# Tuning a nanobody against a VapC toxin

The target was a VapC family toxin from a Rhizobiaceae type II toxin-antitoxin system.

Target sequence: MWSVPLFSREHTSMVVGYILDTCVLSETSRVRPHPDVIRFMETASNLFIPAAAIMEFQQGITQLCSRDPVKAVQLTRWYQNLMTLGMPILETGKEVAEAWGTLAADPKLRNLIVSHPGAKRLRHGQDLHVAAAALVHRTPIATFNTRDFLLIHSCYPLPGIYNPQTDTWHTTNPHEASLEKIGAN

Starting nanobody, numbered sequentially along the chain: QVQLVESGGALVQPGGSLRLSCAASGFTVRDDTIRWYRQAPGKEREWVAGIISDSGRTSYEDSVEGRFTISRDDARNTVYLQMNSLKPEDTAVYYCTKWGEDPEDGWLLAYWGQGTQVTVSS

Backbone model:
């Protein structure tokens, strides 16, 4: 009851769209964002902000408040603007938290939770959080950091991994268009 | 100036139909993805349908699929939302939107119309 029903919809296809990893969202905060990423954002039919990304934005802004207050204000303005775009937020409710806990318990994924020895920044396991949202909502992930999500995918098949910077699917394309030469999953 | 103007909202009975229009100026609708959102009183805006700039491929939120059809008329620079088999839960203000870059800072921003009220009486 906890595994299979959590990842299935009754009779309808999954919502067409993408869960946006933090790196994709934060690209829009740059002075000159990558044009292929902006075009992807403008042309995709439905885009979702996972709660994991909101956590990372708030963490980054908070860390800057004392070190570079001008940049902290700029990022706060950008974040507020991002919230006006109308993208739905995928909340971390019970089902996502349970999926996240399952991923976090897997020894093969340990390095995605904790910082490597000698690293200067803590990792908070946000890739696992994003992956949990993708599993529960059956929605592919748009990310530049495909290596980490491919590791997760090898243990827990994700709905899809897409890099908008290169226009490349690193998994089978889950959308109904079959012109990608690979059968839909 | 980028502008979007929604029209066609009305009071209708359950089972009825409406066609909403989104008239665009300052950009070409064929070149952009246009999205319809709706907001019921006391609720967050929710996505309803979209039409993709290149292919014209359409997509719909589950509860409206099969009942709503988004289309565009390039000659009139207008996007339409045909709403059939309307239900009381479709009651909302409907907005069309596009995203673009803020000329001041290059950040992605949404251009929204003022909205058009659809009321489905129960």
């Amino acid at each position: 009851m906890w595994s299979v029903p959590l990842f299935s919809r009754e009779h309808t296809s999954m919502v067409v769209g993408y869960i946006l990893d933090t790196c994709v969202l934060s690209e829009t905060s740059r002075v000159r964002p990558h044009p292929d990423v902006i075009r992807f954002m403008e042309t995709a039919s439905n885009l979702f902000i996972p709660a994991a990304a909101i956590m990372e934005f708030q963490q980054g802004i908070t860390q800057l408040c004392s070190r570079d207050p001008v940049k902290a204000v700029q990022l706060t303005r950008w974040y507020q603007n991002l919230m006006t775009l109308g993208m739905p937020i995928l909340e971390t409710g019970k089902e996502v938290a349970e999926a996240w806990g399952t991923l976090a318990a897997d020894p093969k994924l340990r390095n995605l939770i904790v910082s490597h020895p000698g690293a200067k920044r803590l990792r908070h396991g946000q890739d696992l959080h994003v992956a949990a949202a993708a599993l529960v909502h059956r929605t592919p992930i748009a990310t530049f950091n495909t290596r980490d999500f491919l590791l997760i995918h090898s243990c827990y098949p994700l709905p899809g991994i897409y890099n908008p910077q290169t226009d490349t699917w690193h998994t089978t394309n889950p959308h109904e268009a079959s012109l990608e030469k690979i059968g839909a999953n | 100036q980028v502008q979007l103007v929604e029209s066609g909202g009305a009071l209708v009975q359950p089972g009825g139909s409406l066609r909403l229009s989104c008239a665009a100026s300052g950009f070409t609708v064929r070149d952009d993805t246009i999205r319809w959102y709706r907001q019921a009183p006391g609720k967050e805006r929710e996505w309803v349908a979209g039409i993709i700039s290149d292919s014209g491929r359409t997509s719909y939120e589950d509860s409206v699929e099969g009942r709503f059809t988004i289309s565009r008329d390039d000659a009139r620079n207008t996007v339409y939302l045909q709403m059939n088999s309307l239900k009381p839960e479709d009651t909302a203000v409907y907005y069309c939107t596009k995203w673009g870059e803020d000329p001041e800072d290059g950040w992605l921003l949404a251009y929204w119309g003022q909205g058009t009220q659809v009321t489905v009486s129960s």

All structures and binding changes here were predicted by a computational model, not measured.

## CDR3 position 99 and the target's hydrophobic patch

The first mutant was W99L/E101D/L109F, in the binder's CDR3. W99 lay against target M41, L47, L85 and M87 and hydrogen-bonded to the L85 backbone, while E101 and L109 only grazed the target. With these swaps, the nanobody ended up a far weaker predicted binder. It could not be placed reliably, so no single swap could be blamed.

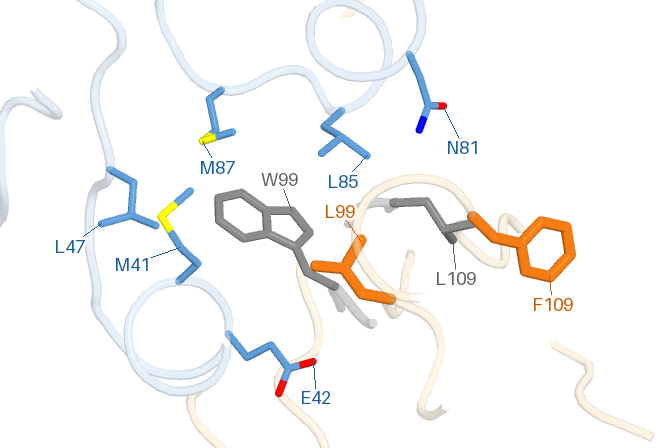
W99L and L109F near target M41, L47, N81 and L85, with old side chains gray, new ones orange and target residues blue. Each close-up shows one of several predicted models, with close polar atoms joined by dashes; the text follows the consensus of the predictions, so the two can differ.

W99K changed only that tryptophan. Binding was expected to be far weaker than for the running best, still the starting design. No dependable complex emerged, but a flexible, charged lysine probably suited the greasy patch poorly.

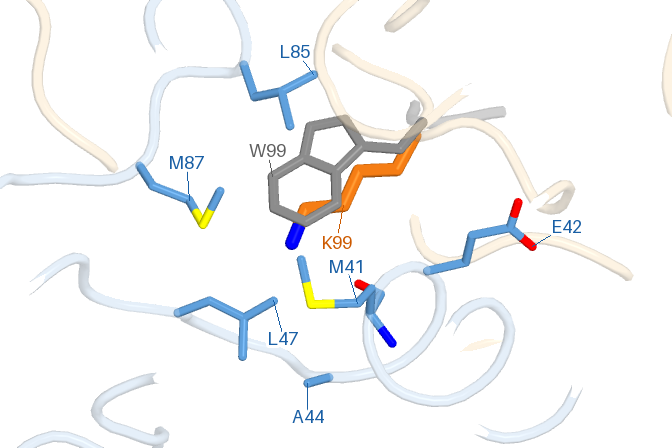
W99K laid onto the earlier pose, beside target M41, L47, L85 and M87.

## CDR1 and the target backbone

T33N/L109I/A110Y replaced the peripheral L109, along with T33, which hydrogen-bonded to the backbone of target E42 and T43, and A110, which rested on target L85. Predicted affinity went down sharply. The binding geometry was unresolved; lost bonds at 33 and crowding at 110 were both plausible causes.

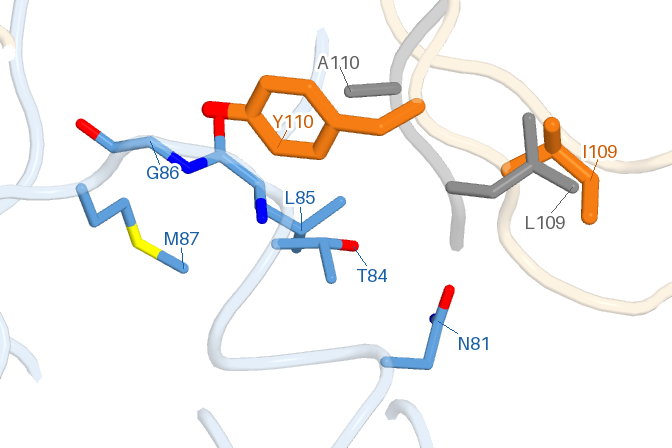
A110Y and L109I laid onto the earlier pose, near target N81, T84 and L85.

Next came R35G/G100A. Binder R35 hydrogen-bonded to the backbone of target M41, A44 and S45, where a helix ran into a loop, and G100 brushed target E42. For predicted binding, the pair was highly detrimental. No trustworthy placement remained, perhaps because glycine had no side chain to reach those carbonyls.

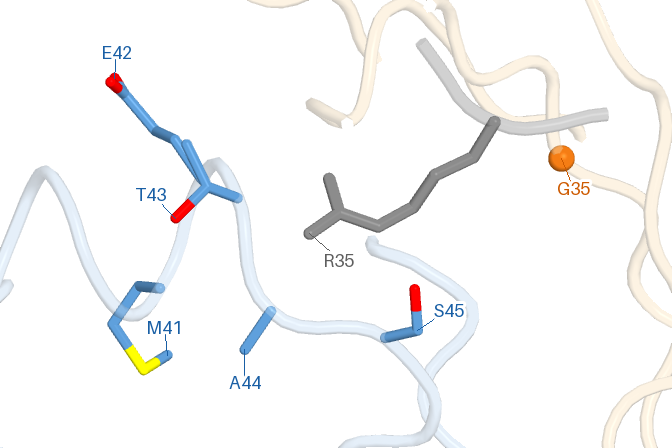
R35G beside target M41 through S45.

R35Q/L108I altered the same arginine plus CDR3's L108, which touched target M41 and L85 and made a backbone hydrogen bond to target N81. The nanobody came out a much weaker binder in the model. Its contacts were uncertain, and the two effects could not be separated here.

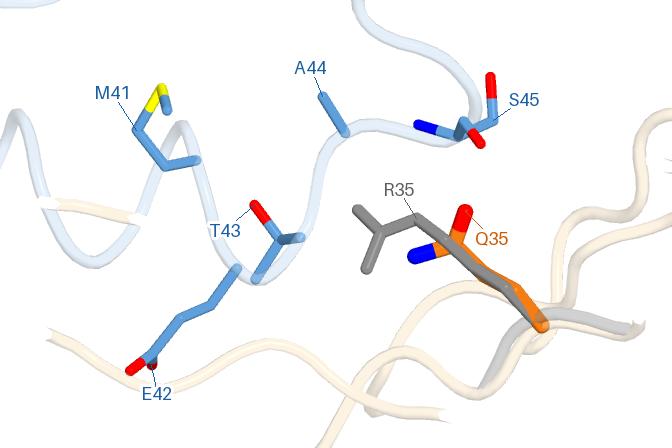
R35Q laid onto the earlier pose, near target M41, A44 and S45.

T33Y/R35G/D105G replaced both of those CDR1 hydrogen-bonding residues and CDR3's D105, which formed a salt bridge with target R77. Expected binding was far weaker than the running best's. The model found no convincing arrangement, possibly because several polar anchors went at once.

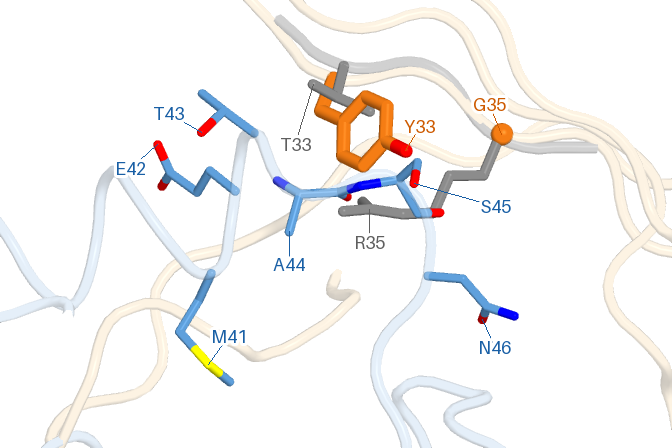
T33Y and R35G laid onto the earlier pose, along target M41 through N46.

R35Q was then tried alone, at the same helix end. Predicted affinity fell steeply. Again the complex was unresolved, but this swap was enough by itself. Glutamine can donate hydrogen bonds, so arginine's reach and positive charge likely mattered, as they often do at a helix's carbonyl-rich end.

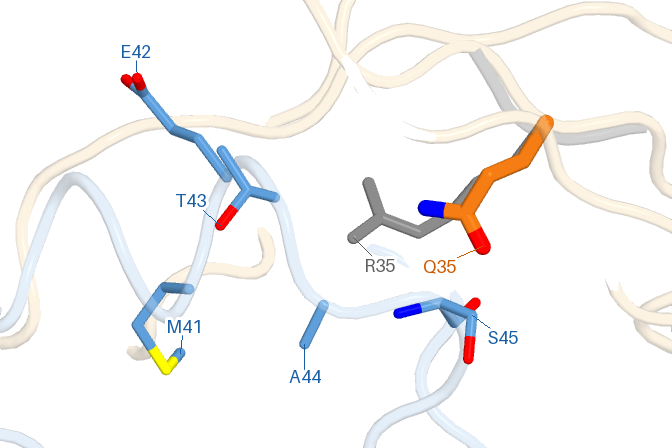
R35Q alone, laid onto the earlier pose beside target M41 through S45.

## CDR3 along the target's W78 helix

W107E/L108I changed L108 and its neighbor W107, which lay against target S29, R77 and W78 and hydrogen-bonded to the S29 backbone. For computed binding, this was very detrimental. No contacts could be trusted, though glutamate may have been a poor substitute for a broad ring, even near target R77.

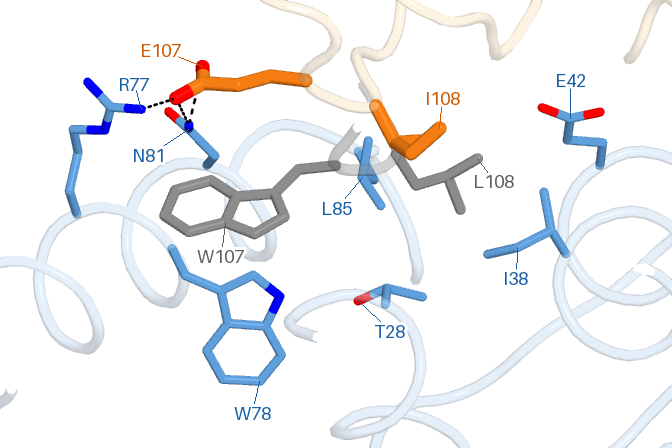
W107E and L108I near target R77, W78, N81 and L85.

D105T/W107F replaced that tryptophan and the aspartate paired with target R77. The nanobody ended up a stronger predicted binder and became the running best. F107 sat against target S29, Q74 and W78, while T105 skimmed target R77 and N81. The salt bridge disappeared, as did hydrogen bonds from binder positions 37, 107 and 108, and L108's contact with target M41. Phenylalanine may have fitted better, but the contacts did not really explain the gain, and neither swap was isolated.

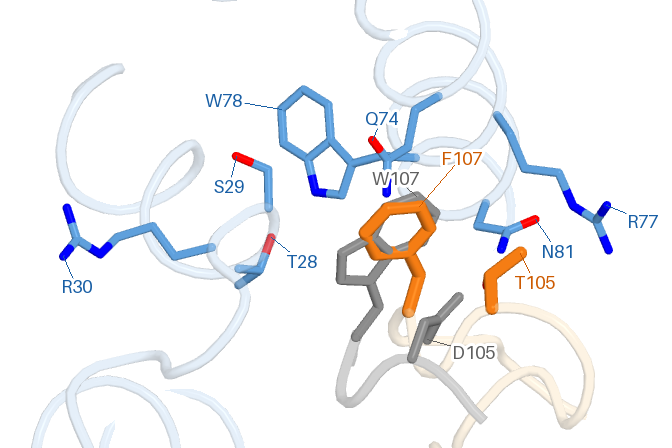
W107F and D105T among target S29, Q74, R77, W78 and N81.

## Polar contacts across the CDRs

On this new background, R35N replaced an arginine now bonded to the backbone of target M41 and E42. Binding was expected to be far weaker than the running best's. The binder had no reliable placement, consistent with asparagine also lacking the reach and charge.

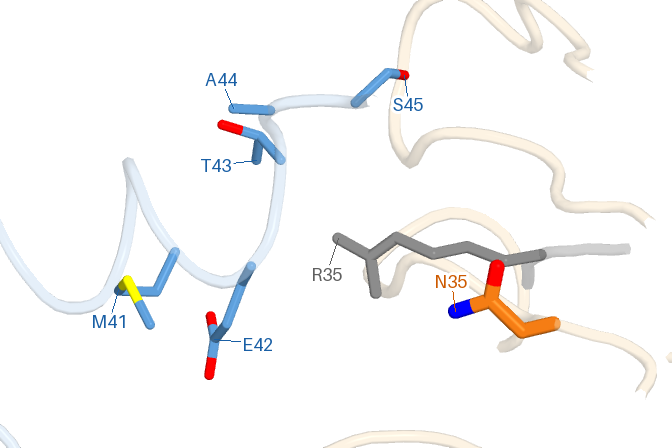
R35N beside target M41, E42 and their neighbors.

S59T/D102N changed CDR2's S59, in slight contact with target S45, and CDR3's D102, which had a salt bridge to target R77 and a hydrogen bond to target N81. Predicted affinity went down. T59 settled against target S45, but N102 held no lasting contact, and some packing changed elsewhere. Losing the aspartate's interactions probably outweighed any benefit from threonine.

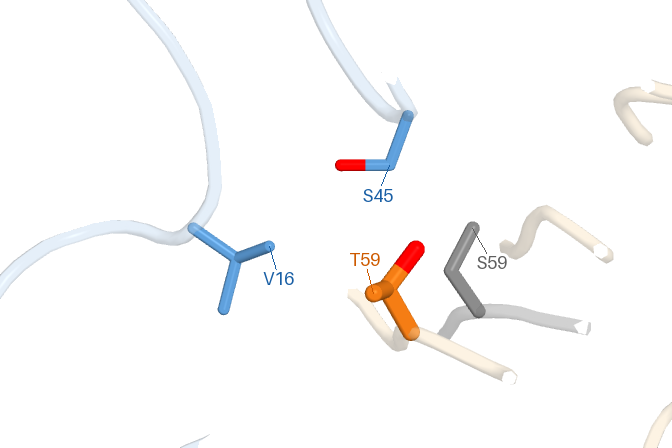
S59T next to target V16 and S45.

## The hydrophobic patch and its surroundings

W99Y replaced the ring that covered target M41, E42, L47, L85 and M87 and bonded to the L85 backbone. For predicted binding it was beneficial, and it was carried forward. Tyrosine kept the hydrophobic contacts and that bond, likely because it too combined a ring with a donor. The binder shifted, trading T33 and R35 bonds to the target's M41–E42 backbone for a D31 backbone bond and a D32 salt bridge, both to target R39. Binder D32 also approached the like-charged target E42, so the source of the net gain was unclear.

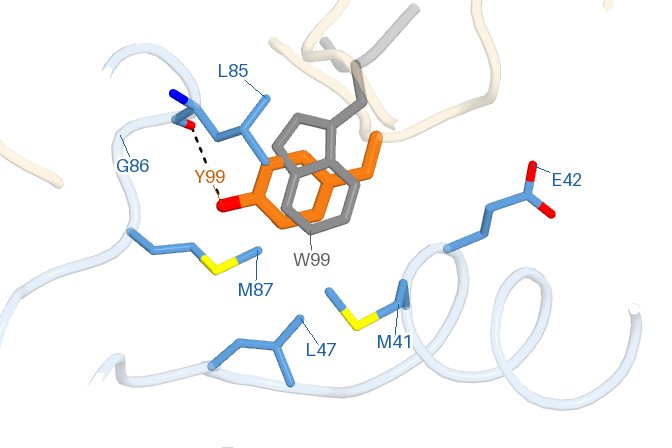
W99Y against target M41, L47, L85 and M87.

I52V trimmed a CDR2 side chain resting on target S45. The nanobody ended up a stronger binder in the model, and the swap was kept. Valine touched the same residue, so the contacts offered no explanation.

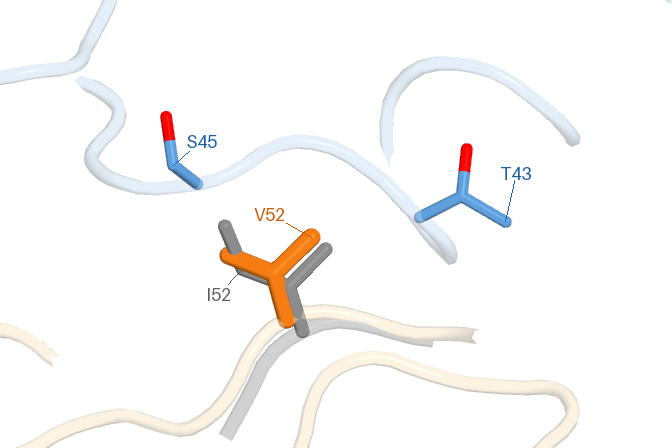
I52V beside target T43 and S45.

Y99W/L109A/A110G returned tryptophan to the hydrophobic patch and shrank L109, which grazed target L85, and A110, which leaned on it. Expected binding was stronger than the running best's, so this mutant took over. A109 nestled against target N81, and G110's backbone hydrogen-bonded to target T84. The binder shifted again, regaining the T33 and R35 bonds and shedding the D31 and D32 interactions. Smaller side chains may have let CDR3 approach the helix, though no swap could be credited alone.

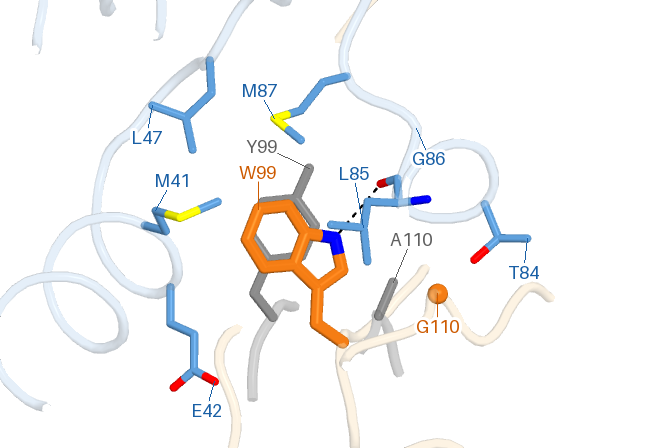
Y99W and A110G near target M41, L47, T84, L85 and M87.

W99F/F107M changed two rings: W99 on the hydrophobic patch, and F107, by then against target S29, Q74, R77, W78 and N81. Predicted affinity dropped sharply. F99 kept the hydrophobic contacts but lacked the bond to target L85, and M107 only brushed target W78 and N81. The binder moved, losing the T33 and R57 hydrogen bonds. Either the missing donor or the missing ring could have been responsible.

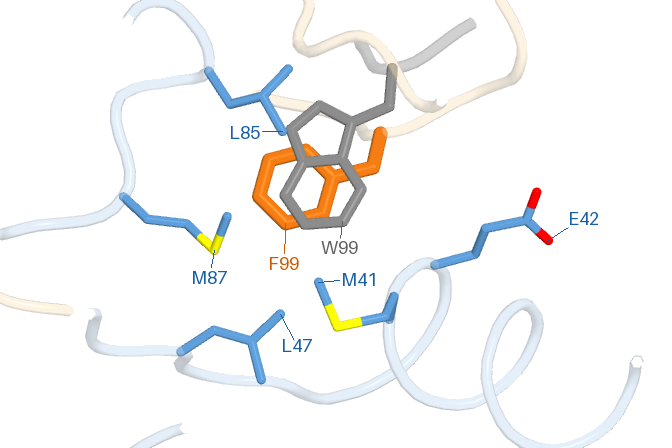
W99F among target M41, E42, L47, L85 and M87.

W99L, on its own, put leucine on that patch. For modelled binding, it was severely detrimental. Leucine touched only target L85, without the hydrogen bond. CDR1 rearranged as it had with tyrosine, so the lost packing and bond at 99 were likelier causes than the shift.

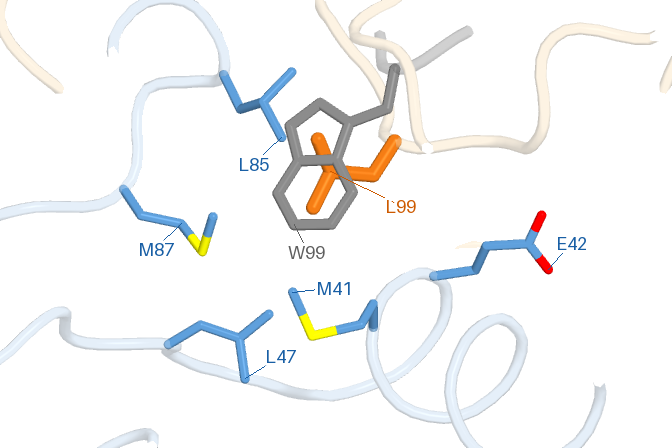
W99L among target M41, E42, L47, L85 and M87.

## What this target wants

The best design overall carried I52V/D105T/W107F/L109A/A110G. It was predicted to bind far better than the start, with a confidently modelled interface.

Final sequence: QVQLVESGGALVQPGGSLRLSCAASGFTVRDDTIRWYRQAPGKEREWVAGIVSDSGRTSYEDSVEGRFTISRDDARNTVYLQMNSLKPEDTAVYYCTKWGEDPETGFLAGYWGQGTQVTVSS

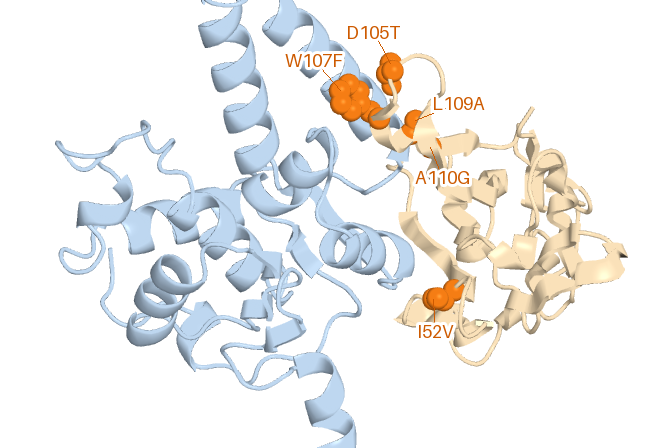
The final complex, with the target pale blue, the binder pale orange and changed side chains as orange spheres.

The predictions favored an aromatic hydrogen-bond donor, tryptophan or tyrosine, at binder position 99, covering target M41, L47, L85 and M87 and bonding to the L85 backbone. They also favored arginine at 35, facing the backbone around target M41, and a ring at 107 against target S29 and W78, with phenylalanine doing best alongside T105.

Around those anchors, they preferred valine at 52 and, on evidence from combined swaps only, aspartate at 102 and small residues at 109 and 110. The clearest things they argued against were leucine or lysine at 99 and shorter, neutral residues at 35. Mutants lacking a ring at 107 also fared badly, though each carried another swap.